# Designing a minibinder for an Acinetobacter baumannii tail fiber assembly protein

Our target is the Acinetobacter baumannii tail fiber assembly protein: MPKFVKKPVEVEAVQFKGSTSDMVDIQRWINTGIYTESEIKSRDIRSFELATLHGLQTVNAGDWVVKANQDDFYPVAASVFELNFREIPDSWLERVELEQAELQIKTDALNKTLNVTHKPEYISDQQWVLMSRQKFHQNQYNNILKERIQIEKSI

We start from this minibinder: GIDFKGLTKKELVKIMKKVFKGVKKDKENEKAYEALKKKIEDPDKSKDELENFLIQLFFFKARYPK

In silico complex, binder last:
Amino acid sequence: MPKFVKKPVEVEAVQFKGSTSDMVDIQRWINTGIYTESEIKSRDIRSFELATLHGLQTVNAGDWVVKANQDDFYPVAASVFELNFREIPDSWLERVELEQAELQIKTDALNKTLNVTHKPEYISDQQWVLMSRQKFHQNQYNNILKERIQIEKSI
Amino acid sequence: GIDFKGLTKKELVKIMKKVFKGVKKDKENEKAYEALKKKIEDPDKSKDELENFLIQLFFFKARYPK
Repeated sequence: MPKFVKKPVEVEAVQFKGSTSDMVDIQRWINTGIYTESEIKSRDIRSFELATLHGLQTVNAGDWVVKANQDDFYPVAASVFELNFREIPDSWLERVELEQAELQIKTDALNKTLNVTHKPEYISDQQWVLMSRQKFHQNQYNNILKERIQIEKSI
Repeated sequence: GIDFKGLTKKELVKIMKKVFKGVKKDKENEKAYEALKKKIEDPDKSKDELENFLIQLFFFKARYPK
């Protein structure tokens, strides 16, 4: 069975805080450029129903509403949102920190693969040599990112 | 602005039906359209539920007007 990974897509998202005024704010945000006249007394509500491409979907208090484009929006439970989404950094330093963290994960995985007594048979000797060279370059890149972060944090 | 405080459930349902008649059905909204139509016909809703639903219908009509 072939495996796939989703292409990364930037989205906007807003958490539903469980009030009618917040429900209206979410609806206004989703319907950019559409004005509705309403004076709505704010009260607590557990949920509301959101009209999506897939029909009506319940948005419970605490859920996030994700908007990929004008027509593609949907609710996501808070626990699922935390697992599958992260806020995009606004500053260049935060972007460098994210880049360094991601490179660290890849570099740790490569180091673990190469830290064995014997090369796996399914990997050619030529590939193994290139993986070792890759490890060196990834470590150097990672170290440079760490230095860039350290300079900004020590000032 | 809209104040629902003085309206009965029957009056709210009547307004919902009138608002929904102003909605244009199309290919993009068909699933939501049919679901909303079915919900308007659901007789067992509290007044608070009807008010929230009317607000949602108002946005839906504004998004897909005839």

Nobody has measured binding here; every structure and outcome is a computed prediction.

## 1. Positions 48 and 63

Our first mutant swaps the binder's aspartate 48 to glutamate and arginine 63 to phenylalanine, both in helix 3. Asp48 touches the target's Arg43, while Arg63 packs against the target's Ile34 and Phe73 and forms a salt bridge with its Asp71.

Predicted affinity is lower, with no reliable binding position. Either swap could be responsible. The starting design remains our template, the best so far, on which each mutant is built and judged.

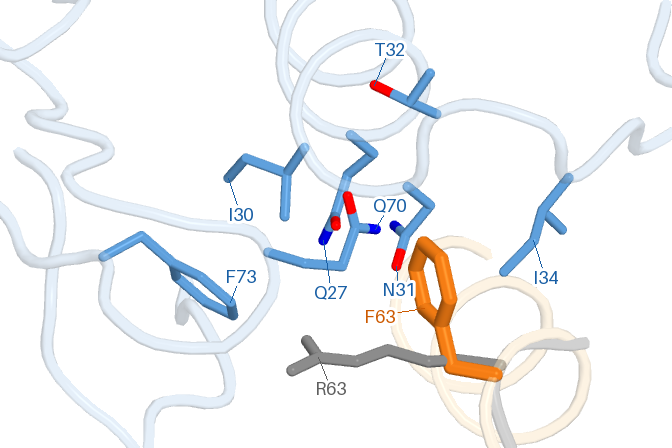
Arginine 63 to phenylalanine, overlaid on the template's pose, with the old side chain gray, the new one orange and target residues, including Ile34 and Phe73, blue. In every panel, a dashed line is a polar contact in that particular model; some don't hold up in repeat predictions, and the text doesn't count them.

## 2. Position 63

Now take arginine 63 to phenylalanine alone, replacing that partner of the target's Asp71.

The modelled interaction gets weaker, and placement is again uncertain, so we keep the template. A ring could suit the hydrophobic neighbors, but it cannot pair with aspartate. The charge probably matters.

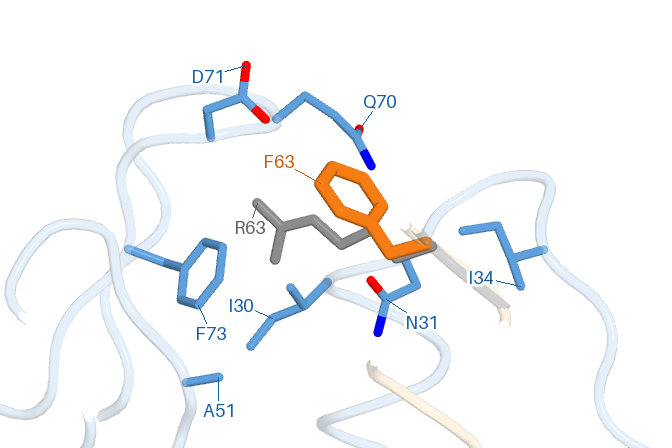
Arginine 63 to phenylalanine, overlaid on the template's pose, near the target's Asp71 and Phe73.

## 3. Position 55

Next comes isoleucine 55 to leucine. In helix 3, Ile55 rests against the target's Met23 and Ile40.

Predicted affinity is essentially unchanged, and the template stays. Leucine keeps both contacts, as an equally large hydrophobic residue might, and the binder's Arg63 adds a hydrogen bond to the target's Asn31.

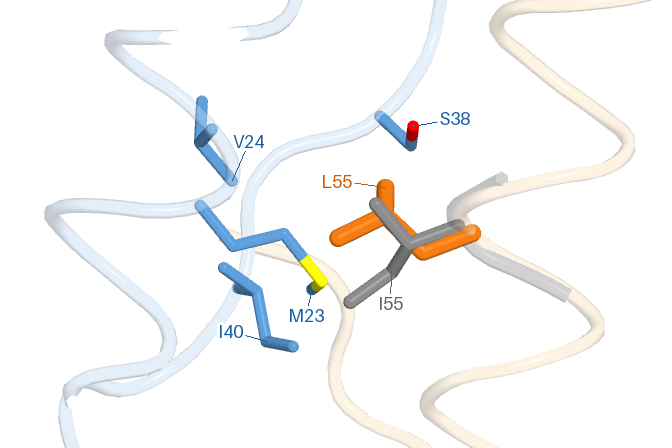
Isoleucine 55 to leucine, beside the target's Met23 and Ile40.

## 4. Positions 32, 51 and 59

Here we have alanine 32 to arginine, glutamate 51 to glutamine and phenylalanine 59 to valine. Ala32, in helix 2, meets the target's Ala51 and Gly55. In helix 3, Glu51 pairs with the target's Arg43, and Phe59 covers its Val24, Gln27, Arg28 and Thr36.

By the model, this mutant is less likely to bind, and we drop it. Its position is unresolved; crowding, a lost charge and reduced packing are all plausible causes.

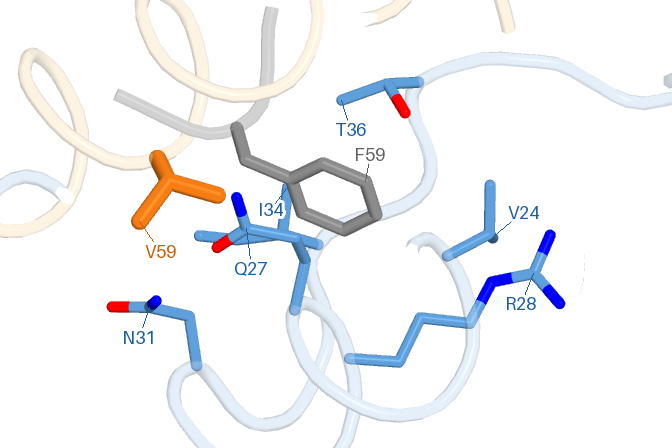
Phenylalanine 59 to valine, among the target's Val24, Gln27, Arg28 and Thr36.

## 5. Positions 5, 29 and 46

Consider lysine 5 to glutamate, asparagine 29 to serine and serine 46 to threonine. Lys5, in the opening loop, sits near the like charge of the target's Lys41. The other two have no lasting target contact.

Together, the swaps are expected to enhance affinity, and this becomes the template. Glu5 just grazes the target's Lys41, while Ser29 and Thr46 stay uninvolved. The binder's Gln56 gains a hydrogen bond to the target's Gln27 as packing shifts nearby. Relieved repulsion is a likely reason, though no swap is isolated.

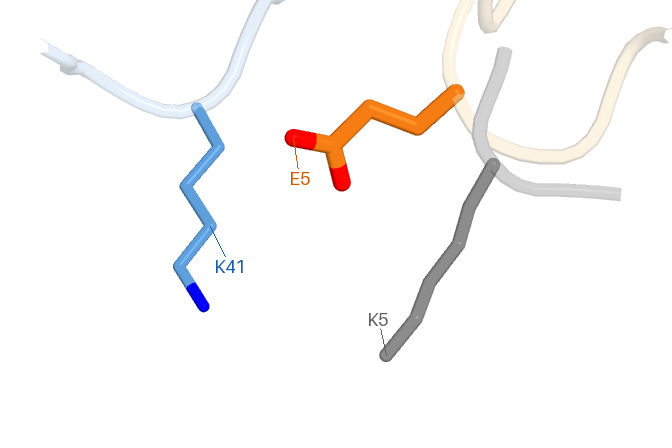
Lysine 5 to glutamate, next to the target's Lys41.

## 6. Positions 5, 52 and 53

This mutant takes glutamate 5 to arginine, asparagine 52 to threonine and phenylalanine 53 to alanine. Glu5 lies by the target's Lys41; in helix 3, Asn52 packs against the target's Met23 and Phe53 brushes its Leu56.

Predicted affinity is much lower, without a dependable pose, and we discard the swaps. Arginine may restore the repulsion, and losing a large ring may loosen the binder's own fold.

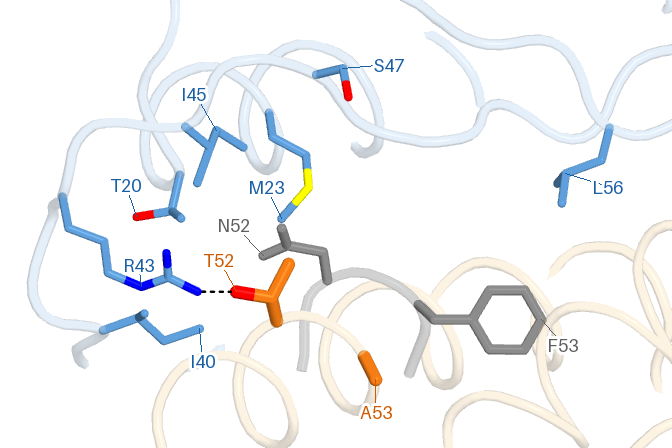
Asparagine 52 to threonine and phenylalanine 53 to alanine, near the target's Met23 and Leu56.

## 7. Positions 2 and 53

Now we try isoleucine 2 to proline and phenylalanine 53 to glutamate. They make only glancing contacts, with the target's Glu39 and Leu56 respectively.

The modelled interaction gets far weaker, so the template stands. The model cannot place this mutant firmly. Proline restricts the backbone, and glutamate puts charge in a hydrophobic position; either might do harm.

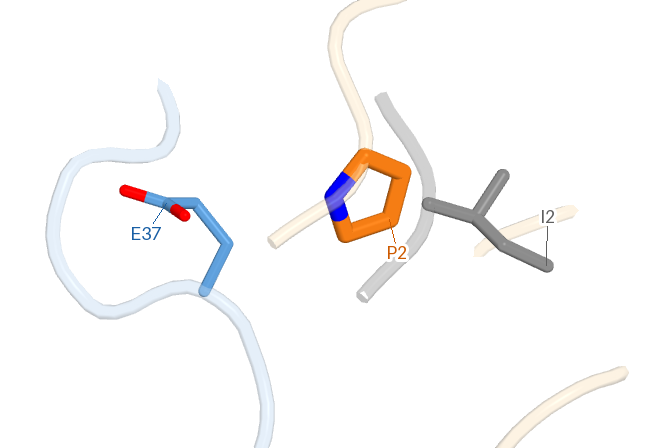
Isoleucine 2 to proline, by the target's Glu37.

## 8. Positions 35, 55 and 59

Here the swaps are alanine 35 to methionine, isoleucine 55 to tyrosine and phenylalanine 59 to asparagine. Ala35, in helix 2, touches the target's Leu56. Ile55 meets the target's Met23, Val24 and Ile40, and Phe59 its Gln27, Arg28 and Asn31.

This combination is expected to reduce affinity sharply, and we set it aside. With no trustworthy pose, we can only suspect that two side chains grow too large while the third surrenders broad packing.

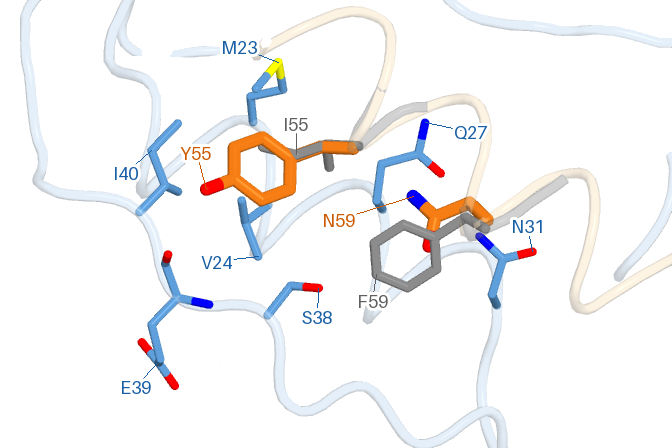
Phenylalanine 59 to asparagine and isoleucine 55 to tyrosine, overlaid on the template's pose, near the target's Met23, Gln27 and Ile40.

## 9. Positions 28 and 62

Take glutamate 28 to glutamine and alanine 62 to lysine. Glu28, in a loop, lies near the target's similarly charged Asp71; Ala62, in helix 3, skims its Ile34.

The mutant is less likely to bind, by the model, and is not kept. The repulsion disappears and Lys62 packs against the target's Ile34, though the binder's Ile55 loses the target's Val24. These contacts don't readily explain the decline.

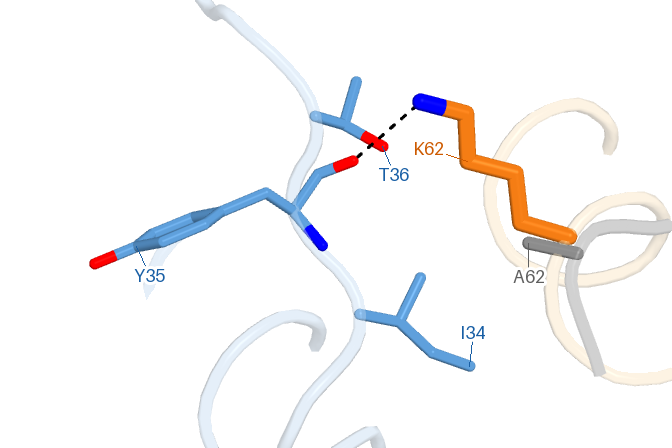
Alanine 62 to lysine, alongside the target's Ile34, Tyr35 and Thr36.

## 10. Position 55

We return to isoleucine 55 to leucine, on a template where Ile55 touches the target's Val24 as well as Met23 and Ile40.

Predicted affinity is lower, and the pose uncertain, so isoleucine stays. The same swap was neutral earlier, suggesting that tolerance for leucine's different branching depends on the surrounding design.

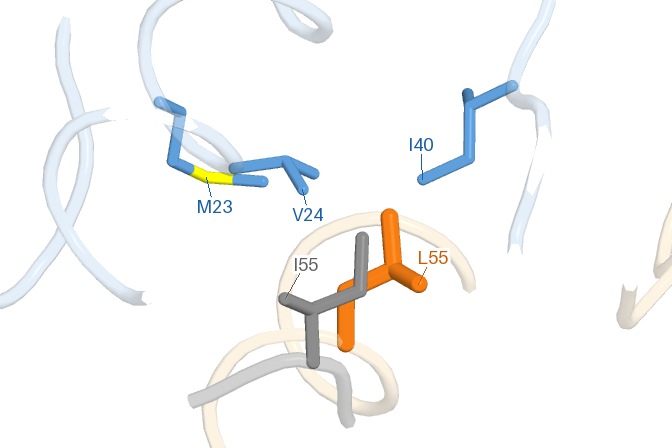
Isoleucine 55 to leucine, facing the target's Met23, Val24 and Ile40.

## 11. Positions 48 and 52

Next are aspartate 48 to glutamate and asparagine 52 to leucine. Asp48 now forms a salt bridge with the target's Arg43, and Asn52 lies against its Met23.

The modelled interaction gets stronger, giving us a new template. Glu48 hardly reaches the target's Arg43, but Leu52 packs against its Met23 and Ile45, and the binder's Phe4 picks up its Ile40. Leucine plausibly suits those greasy neighbors better than an amide, although the two swaps share the credit.

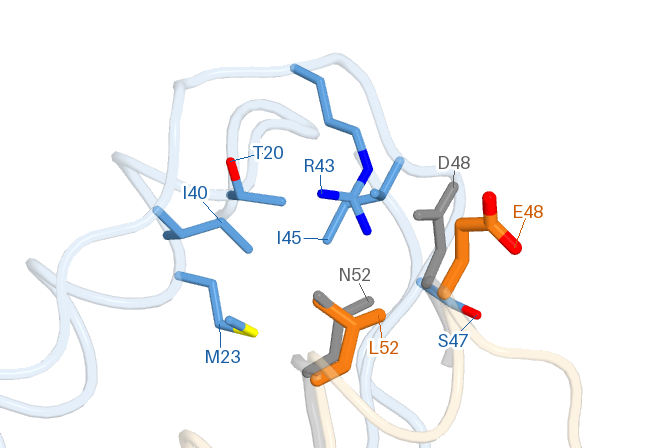
Asparagine 52 to leucine and aspartate 48 to glutamate, near the target's Met23, Arg43 and Ile45.

## 12. Position 32

What about alanine 32 to phenylalanine? Ala32 nestles against the target's Ala51 and Gly55.

By the model, binding is far less likely, and we keep alanine. The ring touches the target's Ala51 but loses Gly55. The binder's Lys39 gains a salt bridge to the target's Glu49, yet Lys31 leaves the target's His54 and Gln56 loses its hydrogen bond. Bulk here probably forces the helices out of place.

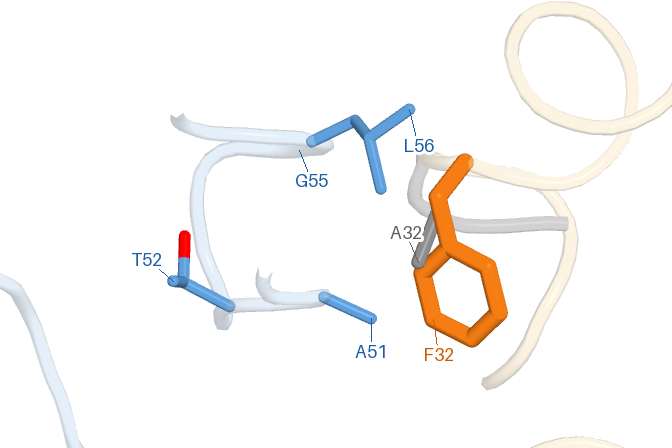
Alanine 32 to phenylalanine, beside the target's Ala51 and Gly55.

## 13. Positions 2 and 4

In the opening loop, we swap isoleucine 2 to leucine and phenylalanine 4 to histidine. Ile2 grazes the target's Glu37 and Glu39; Phe4 packs against its Ile40.

The pair is expected to reduce affinity, so the template holds. The binder's Gly1 gains a backbone hydrogen bond to the target's Glu37, which Leu2 still brushes, but His4 scarcely meets the target's Ile40. A polar ring may suit that hydrophobic partner poorly.

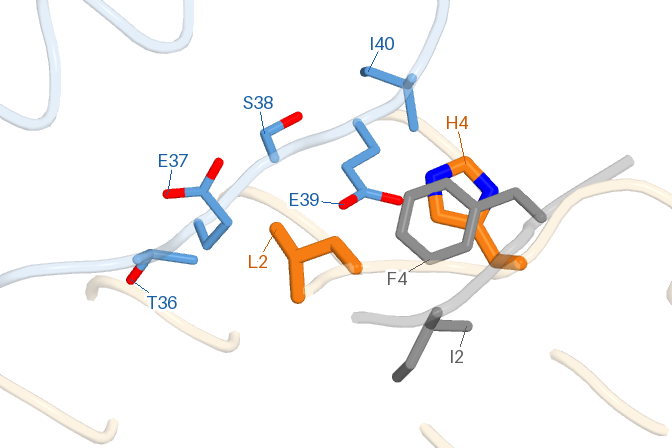
Isoleucine 2 to leucine and phenylalanine 4 to histidine, along the target's Glu37, Glu39 and Ile40.

## 14. Positions 5, 31 and 48

Now come glutamate 5 to aspartate, lysine 31 to glutamine and glutamate 48 to aspartate. The glutamates lightly touch the target's Lys41 and Arg43 respectively, and Lys31, in helix 2, leans on its His54.

Predicted affinity is lower, and none is carried forward. Asp5 loses touch with the target, Gln31 keeps the histidine contact, and Asp48 regains its salt bridge. The cause is unclear, but that bridge does not rescue the mutant.

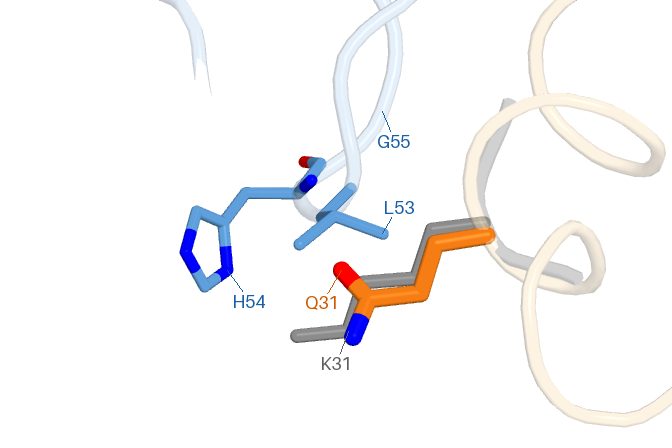
Lysine 31 to glutamine, near the target's Leu53, His54 and Gly55.

## 15. Position 36

Here is leucine 36 to phenylalanine, in helix 2, where leucine contacts the target's Leu56.

This mutant is more likely to bind, by the model, and takes over as template. Phe36 keeps the contact, the binder's Phe53 joins it, and Gln56 reaches the target's Phe48. Although Phe4 loses the target's Ile40 and Gln56 its Ala51, the larger ring seems to fill out the hydrophobic cluster.

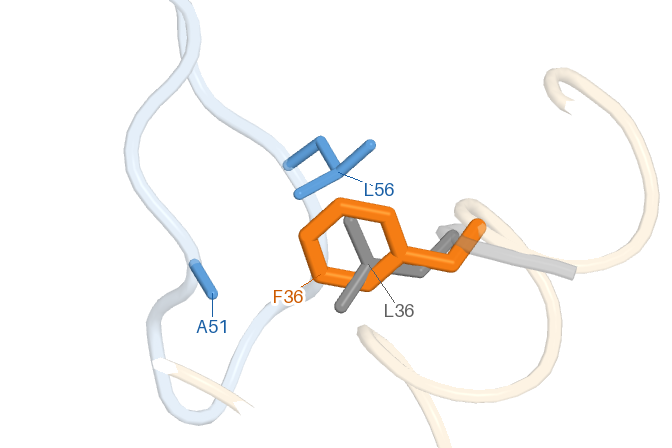
Leucine 36 to phenylalanine, by the target's Ala51 and Leu56.

## 16. Positions 1, 53 and 60

We try glycine 1 to tyrosine, phenylalanine 53 to tyrosine and phenylalanine 60 to arginine. Gly1 brushes the target's Glu37 and Glu39, while in helix 3, Phe53 packs against the target's Leu56 and Phe60 against its Ala51.

The modelled interaction gets much weaker, and we move on without them. No pose is convincing. Adding a hydroxyl and a charge to hydrophobic contacts may be costly, but we cannot apportion blame.

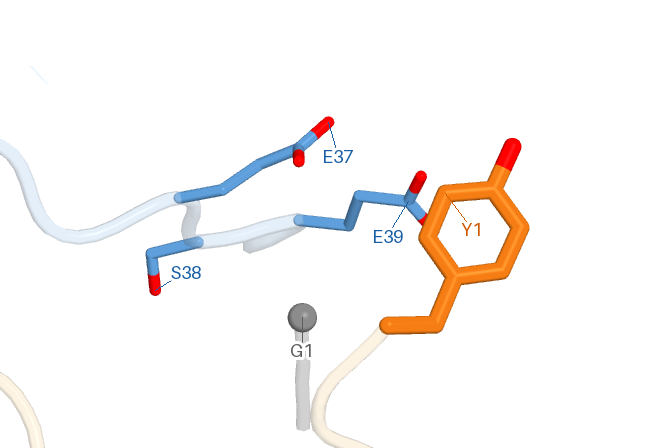
Glycine 1 to tyrosine, overlaid on the template's pose, near the target's Glu37, Ser38 and Glu39.

## 17. Position 4

Consider phenylalanine 4 to valine. In this template, Phe4 has no persistent target contact.

Predicted affinity is higher, and we adopt the swap. Val4 packs against the target's Ile40 and makes a backbone hydrogen bond with its Glu39. The binder's Ile2 bonds likewise to the target's Glu37, and Glu5 to the backbone of its Lys41, though Phe53 leaves the target's Leu56. Valine is compact, hydrophobic and favors extended backbones, which probably helps this loop lie along the target.

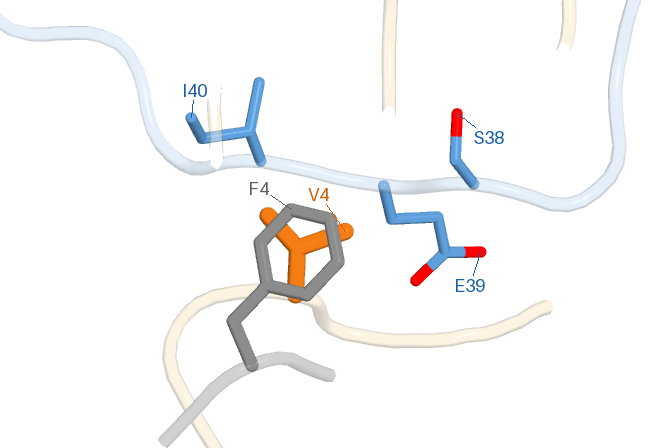
Phenylalanine 4 to valine, against the target's Ser38, Glu39 and Ile40.

## 18. Position 31

Now take lysine 31 to tryptophan, replacing a side chain that rests on the target's His54.

The swap is expected to reduce affinity, so lysine stays. Trp31 reaches the target's Thr52, Asp71 and Phe73 and bonds to its Leu53 backbone. The binder's Ala35 and Phe36 gain contacts, but Glu28 loses the target's Leu53 and Ala32 its Gly55. The ring may shift helix 2 into a poorer fit.

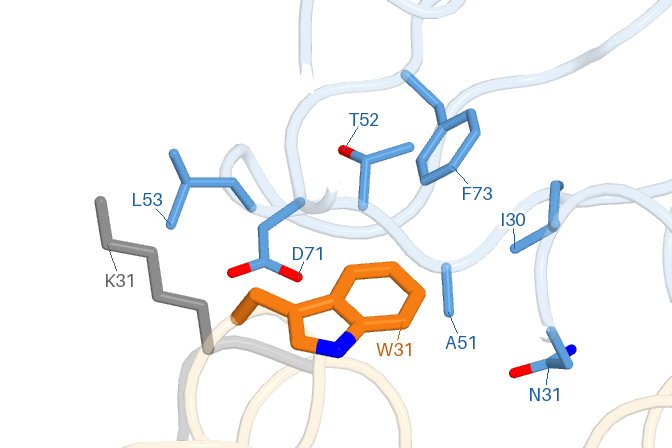
Lysine 31 to tryptophan, with the old binder overlaid on the new pose, near the target's Thr52, Leu53, Asp71 and Phe73.

## What this target wants

Mutant 17 is our best design, with a confidently modelled interface and much higher predicted affinity than the start: GIDVEGLTKKELVKIMKKVFKGVKKDKESEKAYEAFKKKIEDPDKTKEELELFLIQLFFFKARYPK

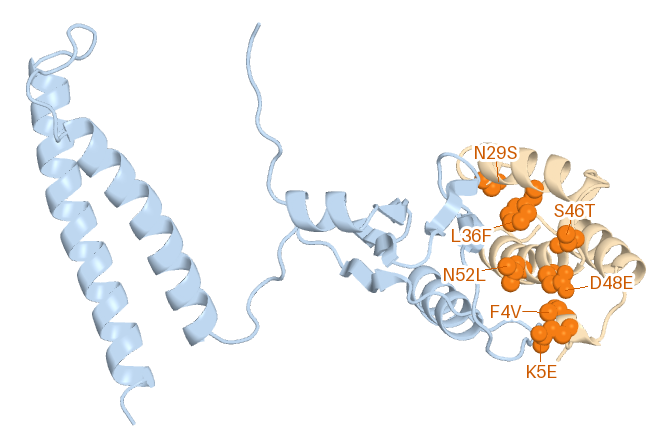
The final complex, with the target pale blue, the binder pale orange and side chains changed from the start as orange spheres.

The predictions favor hydrophobic side chains along the binder's helix 3: Leu52 and Ile55 around the target's Met23, Phe59 across its Val24, Gln27 and Arg28, and Phe60 on its Ala51. Polar residues anchor this helix, with Glu51 pairing with the target's Arg43, Gln56 with its Gln27 and Arg63 with its Asp71.

In helix 2, they favor a small residue at 32, against the target's Gly55, and phenylalanine at 36, against its Leu56. In the opening loop, they favor valine at 4, backbone pairing with the target's Glu37 to Lys41, and glutamate at 5, which ends up in a salt bridge with the target's Arg43.

They argue against large rings at the binder's positions 31 and 32 and against replacing Arg63 with phenylalanine. Positive charge at 5 and replacing Phe53, Phe59 or Phe60 also look unfavorable, though we see those only in combined swaps.